The target is a Bacillaceae protein containing a type IV restriction endonuclease Mrr domain, and the sequence used here may be just one domain of it.

Target sequence: MEELRQSSINQIDQMNGRQFEEYSSSLYESLGYHTEVTKESGDFGADLILKNNDETIIVQAKRYSNKVSIQAVQEIVAAKGFYSANHAWVVTNNYFTAPARKLADANDVLLLDRDLLIKLSAQVNRQNTQRPTKLEQSSL

The site spans helices, strands and loops, mixing leucines and aromatic rings with acidic, basic and other polar side chains. The binder is a 115-residue nanobody, numbered sequentially rather than by an antibody scheme.

Starting nanobody: QVQLQESGGGLVQAGGSLRLSCAVSGISADDLVMYWYRQAPGKQRELVAIIINERLIAYADSAKGRFTISRDNTKNTVYLQMDNLKPEDTAVYYCNAERNGNDYWGQGTQVTVSS

Co-folded model of the target and the binder:
């Protein structure tokens, strides 16, 4: 169980940025959002658009080797205005710098870091029948 | 200042139900990632459920099918409905919230399931 969870985060760490955007989209669809991945370059600073009933959430998805800095927060703040979104998130396989956290608080941006990503991915089995590891199949 | 207050714990017979509440003050619960954890005597604290916004919900395997996390924004309260309770569900249940590097915990509420 623990080995499987660490293997999943290791696989995420090896994704490129586009793969991480698509992984994030699939994760949130499994959790009940309708998701759209924007253009490959991120149109107006959003990588994903999540919709659930009356809410629109815009998302920057950052697969980084280092902590995410204030630039990602600045980008999603600008995008929030363009998309008229109800909520703005930055999600990462890593952690955020203290300045990024402070800027996010000041601008009503929610930051979803590595620890939350691990928790969410452990609860969602998006391709159970196609998963390559045997340990995933034996847990239930 | 953000504060979490759990309530609704108690003694219940196996097969019964309890509803735990986590009242949030100082911030809207919709602005938080909210969790329920539990810790049985002699065991590590374990995740039970996650709610982000009203509808992004995830459960641990031990909770699926029996427990339901929800939020009432008019009361700024997060709930854990626990049905078909078993003696192994006996634990202190904690409400936890996080936002952008800040971490908030309630004091916990005891749930005891007798056979």
């Amino acid at each position: 169980m623990e080995e499987l969870r660490q293997s999943s985060i290791n696989q995420i760490d090896q994704m490129n940025g586009r793969q991480f955007e698509e992984y994030s989209s699939s994760l949130y669809e499994s959790l009940g959002y309708h998701t759209e991945v924007t253009k490959e370059s991120g149109d107006f600073g959003a990588d994903l658009i999540l919709k659930n009933n009356d809410e629109t959430i815009i998302v920057q998805a950052k697969r980084y080797s280092n902590k995410v800095s204030i630039q990602a927060v600045q980008e999603i703040v600008a995008a929030k205005g363009f998309y008229s979104a109800n909520h703005a998130w930055v999600v990462t396989n890593n952690y955020f710098t203290a300045p990024a956290r402070k800027l996010a608080d000041a601008n009503d941006v929610l930051l979803l870091d590595r620890d939350l990503l691990i928790k969410l991915s452990a609860q969602v089995n998006r391709q159970n029948t196609q998963r390559p590891t045997k340990l995933e199949q034996s847990s239930l | 200042q953000v504060q979490l207050q759990e309530s609704g714990g108690g003694l219940v017979q196996a097969g019964g139900s309890l509803r735990l509440s986590c009242a949030v003050s100082g911030i809207s619960a919709d602005d938080l990632v909210m969790y329920w954890y539990r810790q049985a005597p002699g065991k590590q604290r374990e995740l039970v459920a996650i709610i982000i916004n009203e509808r992004l919900i995830a459960y641990a395997d031990s909770a699926k099918g029996r427990f339901t996390i929800s939020r009432d924004n008019t009361k700024n309260t997060v709930y854990l409905q626990m049905d078909n309770l078993k003696p192994e569900d006996t634990a202190v249940y904690y409400c936890n919230a996080e936002r952008n590097g800040n971490d908030y915990w309630g004091q916990g509420t005891q749930v005891t399931v007798s056979s």

All structures and binding outcomes here are predictions from modeled complexes, with nothing measured. At the outset, the nanobody's CDR1 lies against target L110 and L116, CDR2 covers the area around target Y33 and W89, and CDR3 reaches the stretch from target D105 to L111. Each candidate is made from the incumbent, the best design so far, and compared with it.

The first candidate changes R to K at position 99, in CDR3, which hurts predicted binding. The arginine forms salt bridges with target D105 and D108, whereas the lysine variant cannot be placed reliably on the target. Since lysine keeps the charge, arginine's reach or its broad guanidinium group probably matters too.

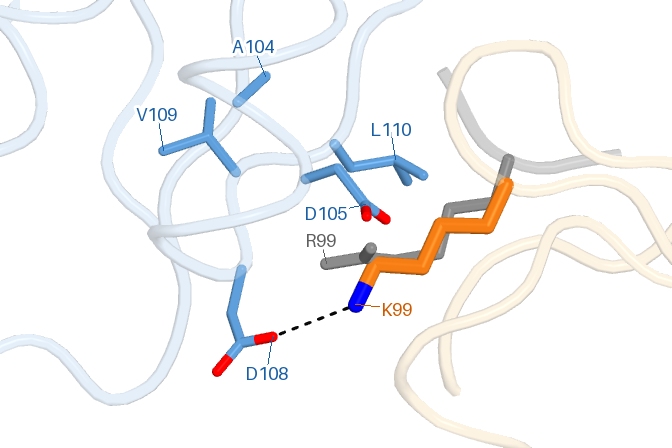
R to K at position 99, with the old side chain gray, the new one orange and target residues, including D105 and D108, blue. Here and below, any dashes link polar atoms that lie close in one sampled model; the text counts only contacts that most of the models share.

Predicted affinity drops sharply with R to N at position 99. Asparagine is short and neutral, a poor substitute for a side chain bridging to two aspartates. Losing both reach and charge may be why it fares worse than lysine, though there is no dependable complex to inspect.

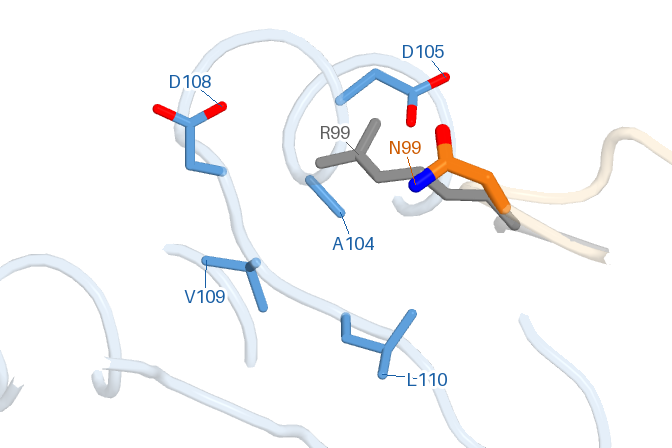
R to N at position 99, laid onto the incumbent's pose near target D105 and D108.

Built into the incumbent, N to M at position 100 greatly loosens modeled binding. This CDR3 asparagine hydrogen-bonds to target D105 and the backbone of V109 and L111, while resting against L111. The variant's placement is uncertain, but methionine's side chain cannot reproduce those bonds, a likely reason for the loss.

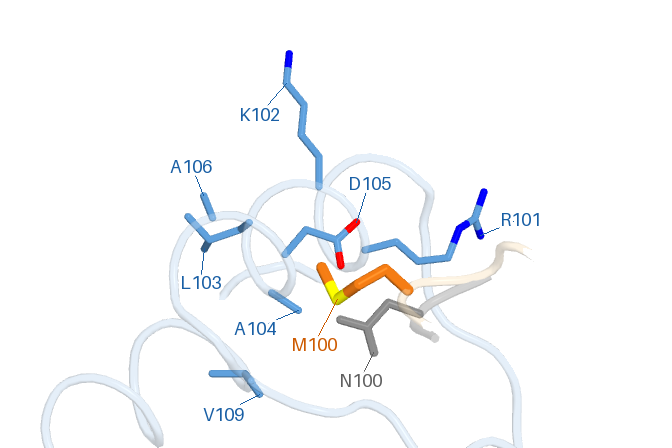
N to M at position 100, overlaid on the incumbent's pose beside target A104, D105 and V109.

The next candidate, L to R at position 56 in CDR2, badly hurts predicted binding. The leucine nestles among target Y28, L31, Y33, W89 and L120. No trustworthy arrangement emerges with arginine, and presumably this largely hydrophobic patch accommodates a long, charged side chain poorly.

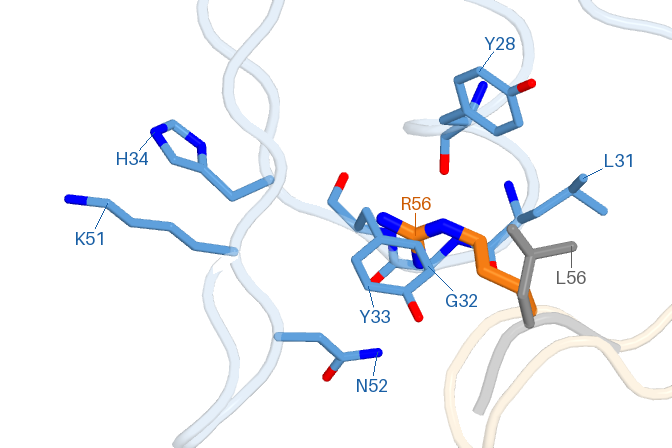
L to R at position 56, set onto the incumbent's pose near target Y28, L31 and Y33.

Predicted affinity goes up with E to G at position 54, also in CDR2. Neither residue keeps a steady contact with the target, but the neighbors gain some: binder I52 meets target L120, and binder R55 lies against target H87 and hydrogen-bonds to it. Glycine may let the loop settle differently, or removing a negative charge may help near target E55. This candidate becomes the incumbent.

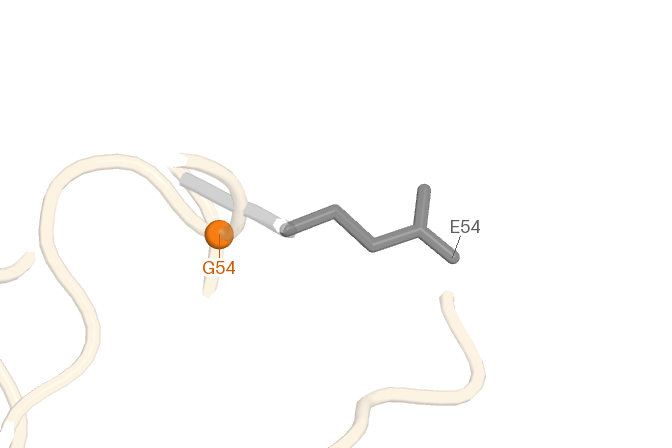
E to G at position 54, with no target residue close enough to draw.

Introduced together, R to S at position 55 and N to K at position 100 greatly loosen modeled binding. In the incumbent, R55 engages target H87 and forms a salt bridge with target E55, while N100 holds the target backbone at V109 and L111. The variant has no reliable placement, so the damage cannot be apportioned, although the earlier methionine result makes position 100 a suspect.

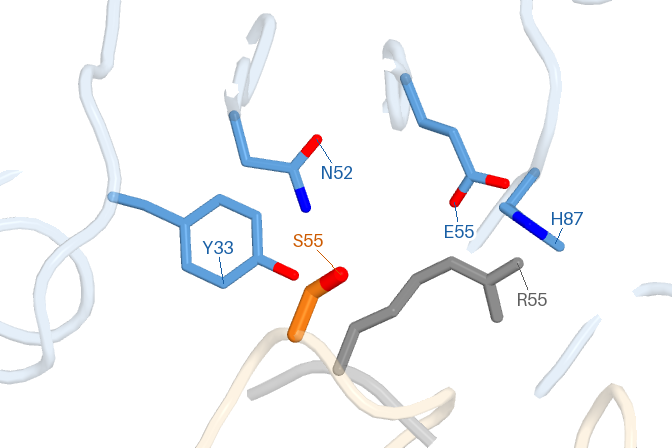
R to S at position 55, laid onto the incumbent's pose near target E55 and H87.

Another candidate pairs N to Q at position 53 with R to G at position 55, which helps predicted binding. Binder N53 contacts and hydrogen-bonds to target W89. Glutamine, one methylene longer, keeps those interactions, reaches target H87 and L110, and adds hydrogen bonds to H87 and, through its backbone, to target Y33. Binder G55 gives up the arginine's contacts and only grazes target Y33, but the backbone of neighboring G54 now bonds to target Y33 and N52.

Longer reach and a more pliable turn plausibly outweigh the lost salt bridge, though neither mutation can take the credit alone. Both join G54 in the incumbent.

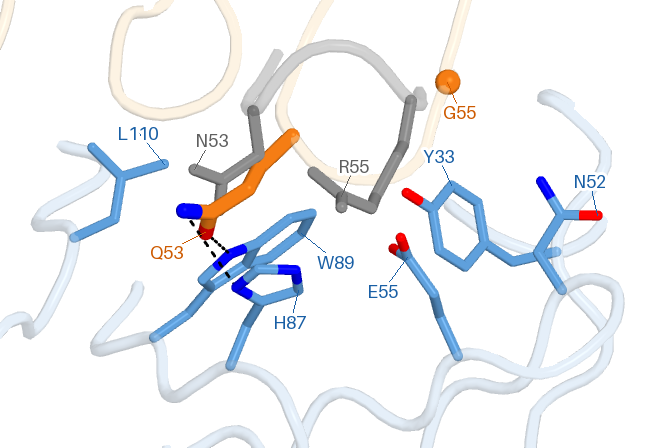
N to Q at position 53 and R to G at position 55, with target Y33, N52, E55, H87, W89 and L110.

Predicted affinity falls steeply with Y to R at position 35, in CDR1, plus L to F at position 56. The tyrosine lies against target L116 and K119, and arginine replaces that packing with a positive charge beside the lysine. Phenylalanine keeps the leucine's contacts with target Y28, L31 and Y33 and adds W89. Meanwhile, binder Y37 loses its hydrogen bond to target K119, and binder Q53 leaves target L110. Charge repulsion is a reasonable explanation, but the extra bulk at 56 may contribute.

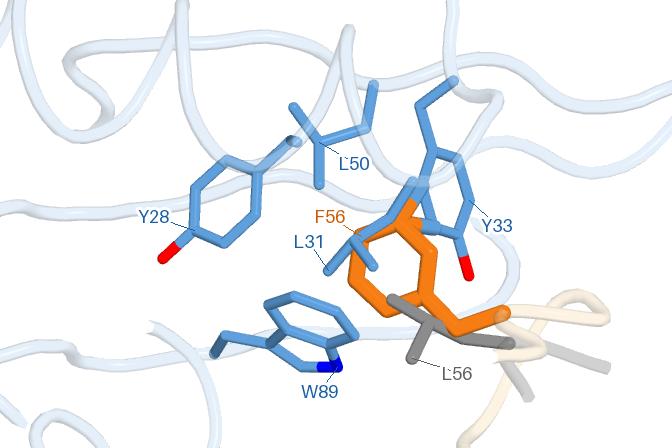
L to F at position 56, among target Y28, L31, Y33 and W89.

Placed in the incumbent, Q to V at position 53 greatly weakens modeled binding. Valine still touches target H87 and L110, but the hydrogen bonds to target Y33, H87 and W89 disappear, along with the packing against W89. This single mutation suggests that glutamine's length and polar amide supply something a short hydrophobic group cannot.

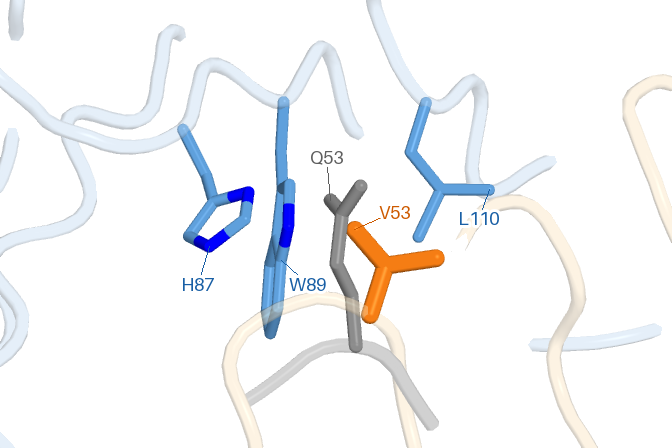
Q to V at position 53, beside target H87, W89 and L110.

The next candidate combines Y to K at position 59, in CDR2, with R to G at position 99, which badly hurts predicted binding. Either residue at 59 merely brushes target Q123, whereas glycine at 99 forfeits the salt bridge to target D105. Binder E98 gains a salt bridge to target K119, but binder V33 and L56 lose contact with target L110 and Y28, respectively, and binder G54 loses its bond to target Y33. Removing R99 is the likelier cause, given the earlier substitutions there, although position 59 is not tested alone.

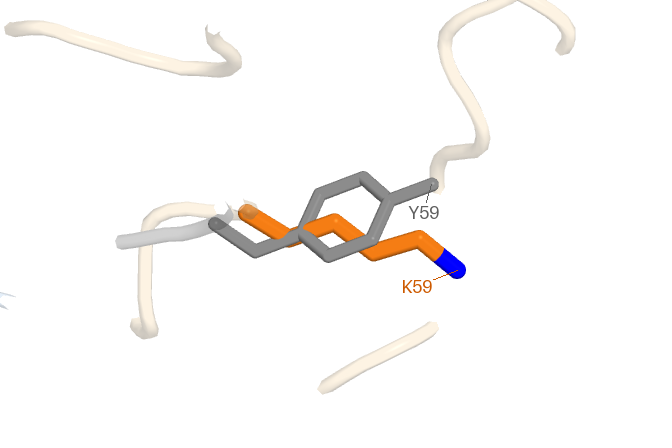
Y to K at position 59, with no target residue near enough to show.

Predicted affinity goes down with G to R at position 101, in CDR3. The glycine makes only glancing contact with the target's own R101. The new arginine presses against that residue, while binder D61 loses its packing against target R126. Bringing two positive side chains together may cost more than the added contact returns.

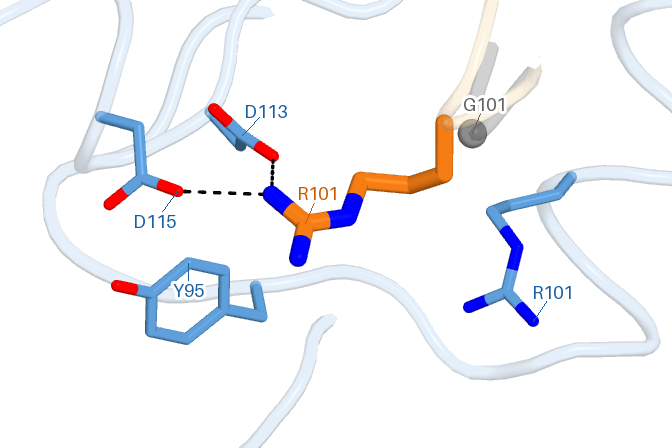
G to R at binder position 101, with target Y95, R101, D113 and D115.

Engineered into the incumbent, L to G at position 56 tightens modeled binding. The leucine's packing against target Y28, L31 and Y33 gives way to a hydrogen bond from the glycine backbone to Y33. Binder I57 gains a backbone-to-backbone hydrogen bond with target L31, and binder I50 reaches target L120. In exchange, binder Y35 and Q53 lose contact with target L116 and L110, respectively, and binder G54 no longer bonds to target Y33.

A well-packed leucine looks worth keeping, yet removing it seems to let the main chain fit the target more closely. That reading is also compatible with the poor results for candidates carrying arginine or phenylalanine here. G56 is carried forward.

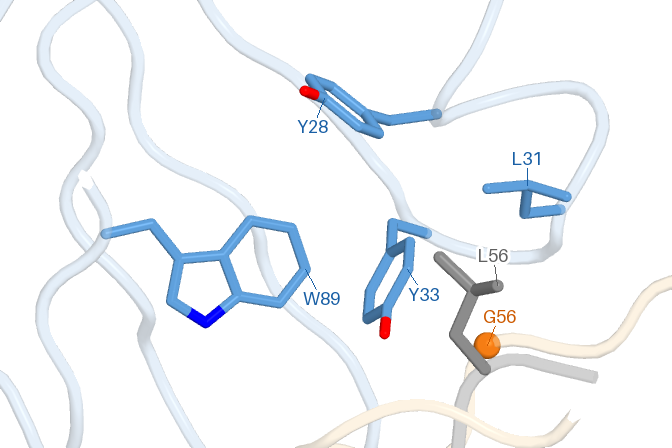
L to G at position 56, with target Y28, L31, Y33 and W89.

A candidate with D to S at position 30, in CDR1, leaves predicted binding about the same. The aspartate sits near the like charge of target E55, and serine removes that pairing without forming a lasting contact. The repulsion is presumably weak, and the incumbent keeps D30.

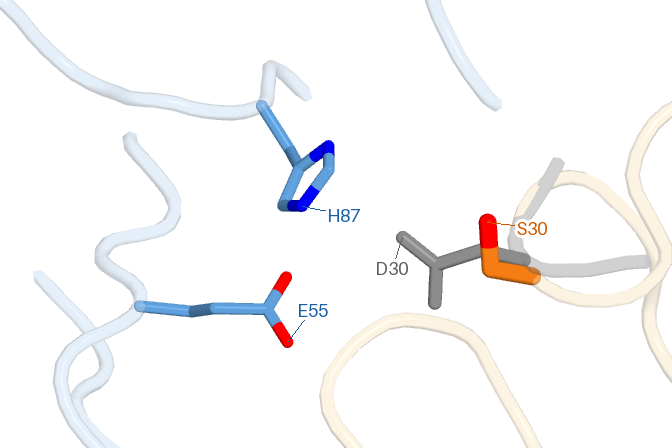
D to S at position 30, near target E55 and H87.

Predicted affinity declines with G to M at position 56. Methionine lies against target L31 and Y33, and binder Q53 regains target L110. However, the backbone bonds from binder 56 to target Y33 and from binder I57 to target L31 vanish, as do binder I50's contact with target L120 and binder D61's salt bridge to target R126. Side-chain packing again appears a poor trade for close backbone approach.

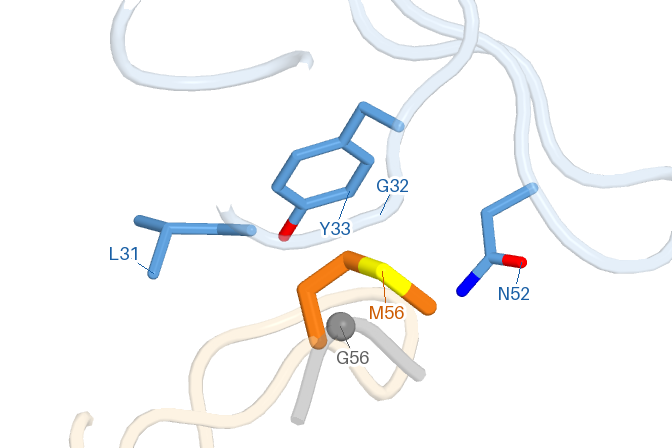
G to M at position 56, beside target L31, G32, Y33 and N52.

Built into the incumbent, G to N at position 56 loosens modeled binding. In place of glycine's backbone bond, asparagine rests against target Y33 and hydrogen-bonds to target Y33, N52 and the L31 backbone. Binder Y35 and Q53 also recover their contacts with target L116 and L110. Despite these gains, binder I57 loses its backbone bond to target L31. That bond is absent with leucine and methionine too, suggesting that the fit glycine allows matters more than added side-chain contacts.

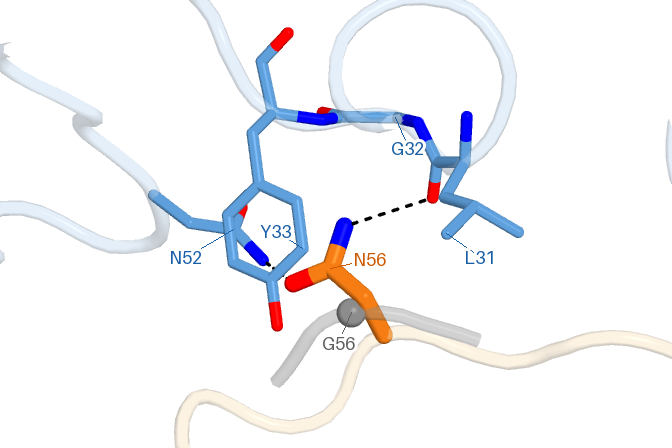
G to N at position 56, beside target L31, G32, Y33 and N52.

The best design overall carries N to Q at position 53, E to G at position 54, R to G at position 55 and L to G at position 56. It is predicted to bind far better than the starting nanobody, and its interface is modeled with confidence.

Final nanobody: QVQLQESGGGLVQAGGSLRLSCAVSGISADDLVMYWYRQAPGKQRELVAIIIQGGGIAYADSAKGRFTISRDNTKNTVYLQMDNLKPEDTAVYYCNAERNGNDYWGQGTQVTVSS

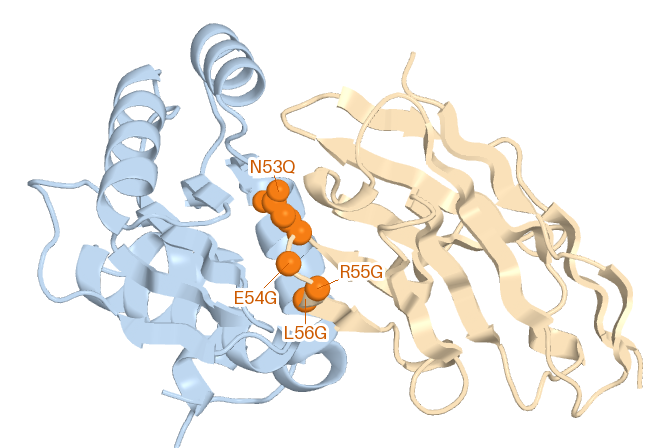
The whole final complex, with the target pale blue, the binder pale orange and the side chains that differ from the start as orange spheres.

Against this target, the predictions favor a CDR2 with glutamine at 53, hydrogen-bonding to target H87 and W89, followed by glycines at 54 to 56, which appear to let the backbone engage target L31, Y33 and N52. In CDR3, they favor arginine at 99 for target D105 and asparagine at 100 for the target backbone at V109 and L111. Supporting contacts, not tested individually, come from hydrophobic binder V33, I50 and I52 against target W89 and nearby leucines, binder Y35 and Y37 at target K119, and binder D61 at target R126.

The predictions disfavor replacing binder R99 or N100, putting a short hydrophobic residue at 53, or restoring a side chain at 56. They also argue against positive charge at binder 101, facing target R101, and less certainly at binder 35, facing target K119.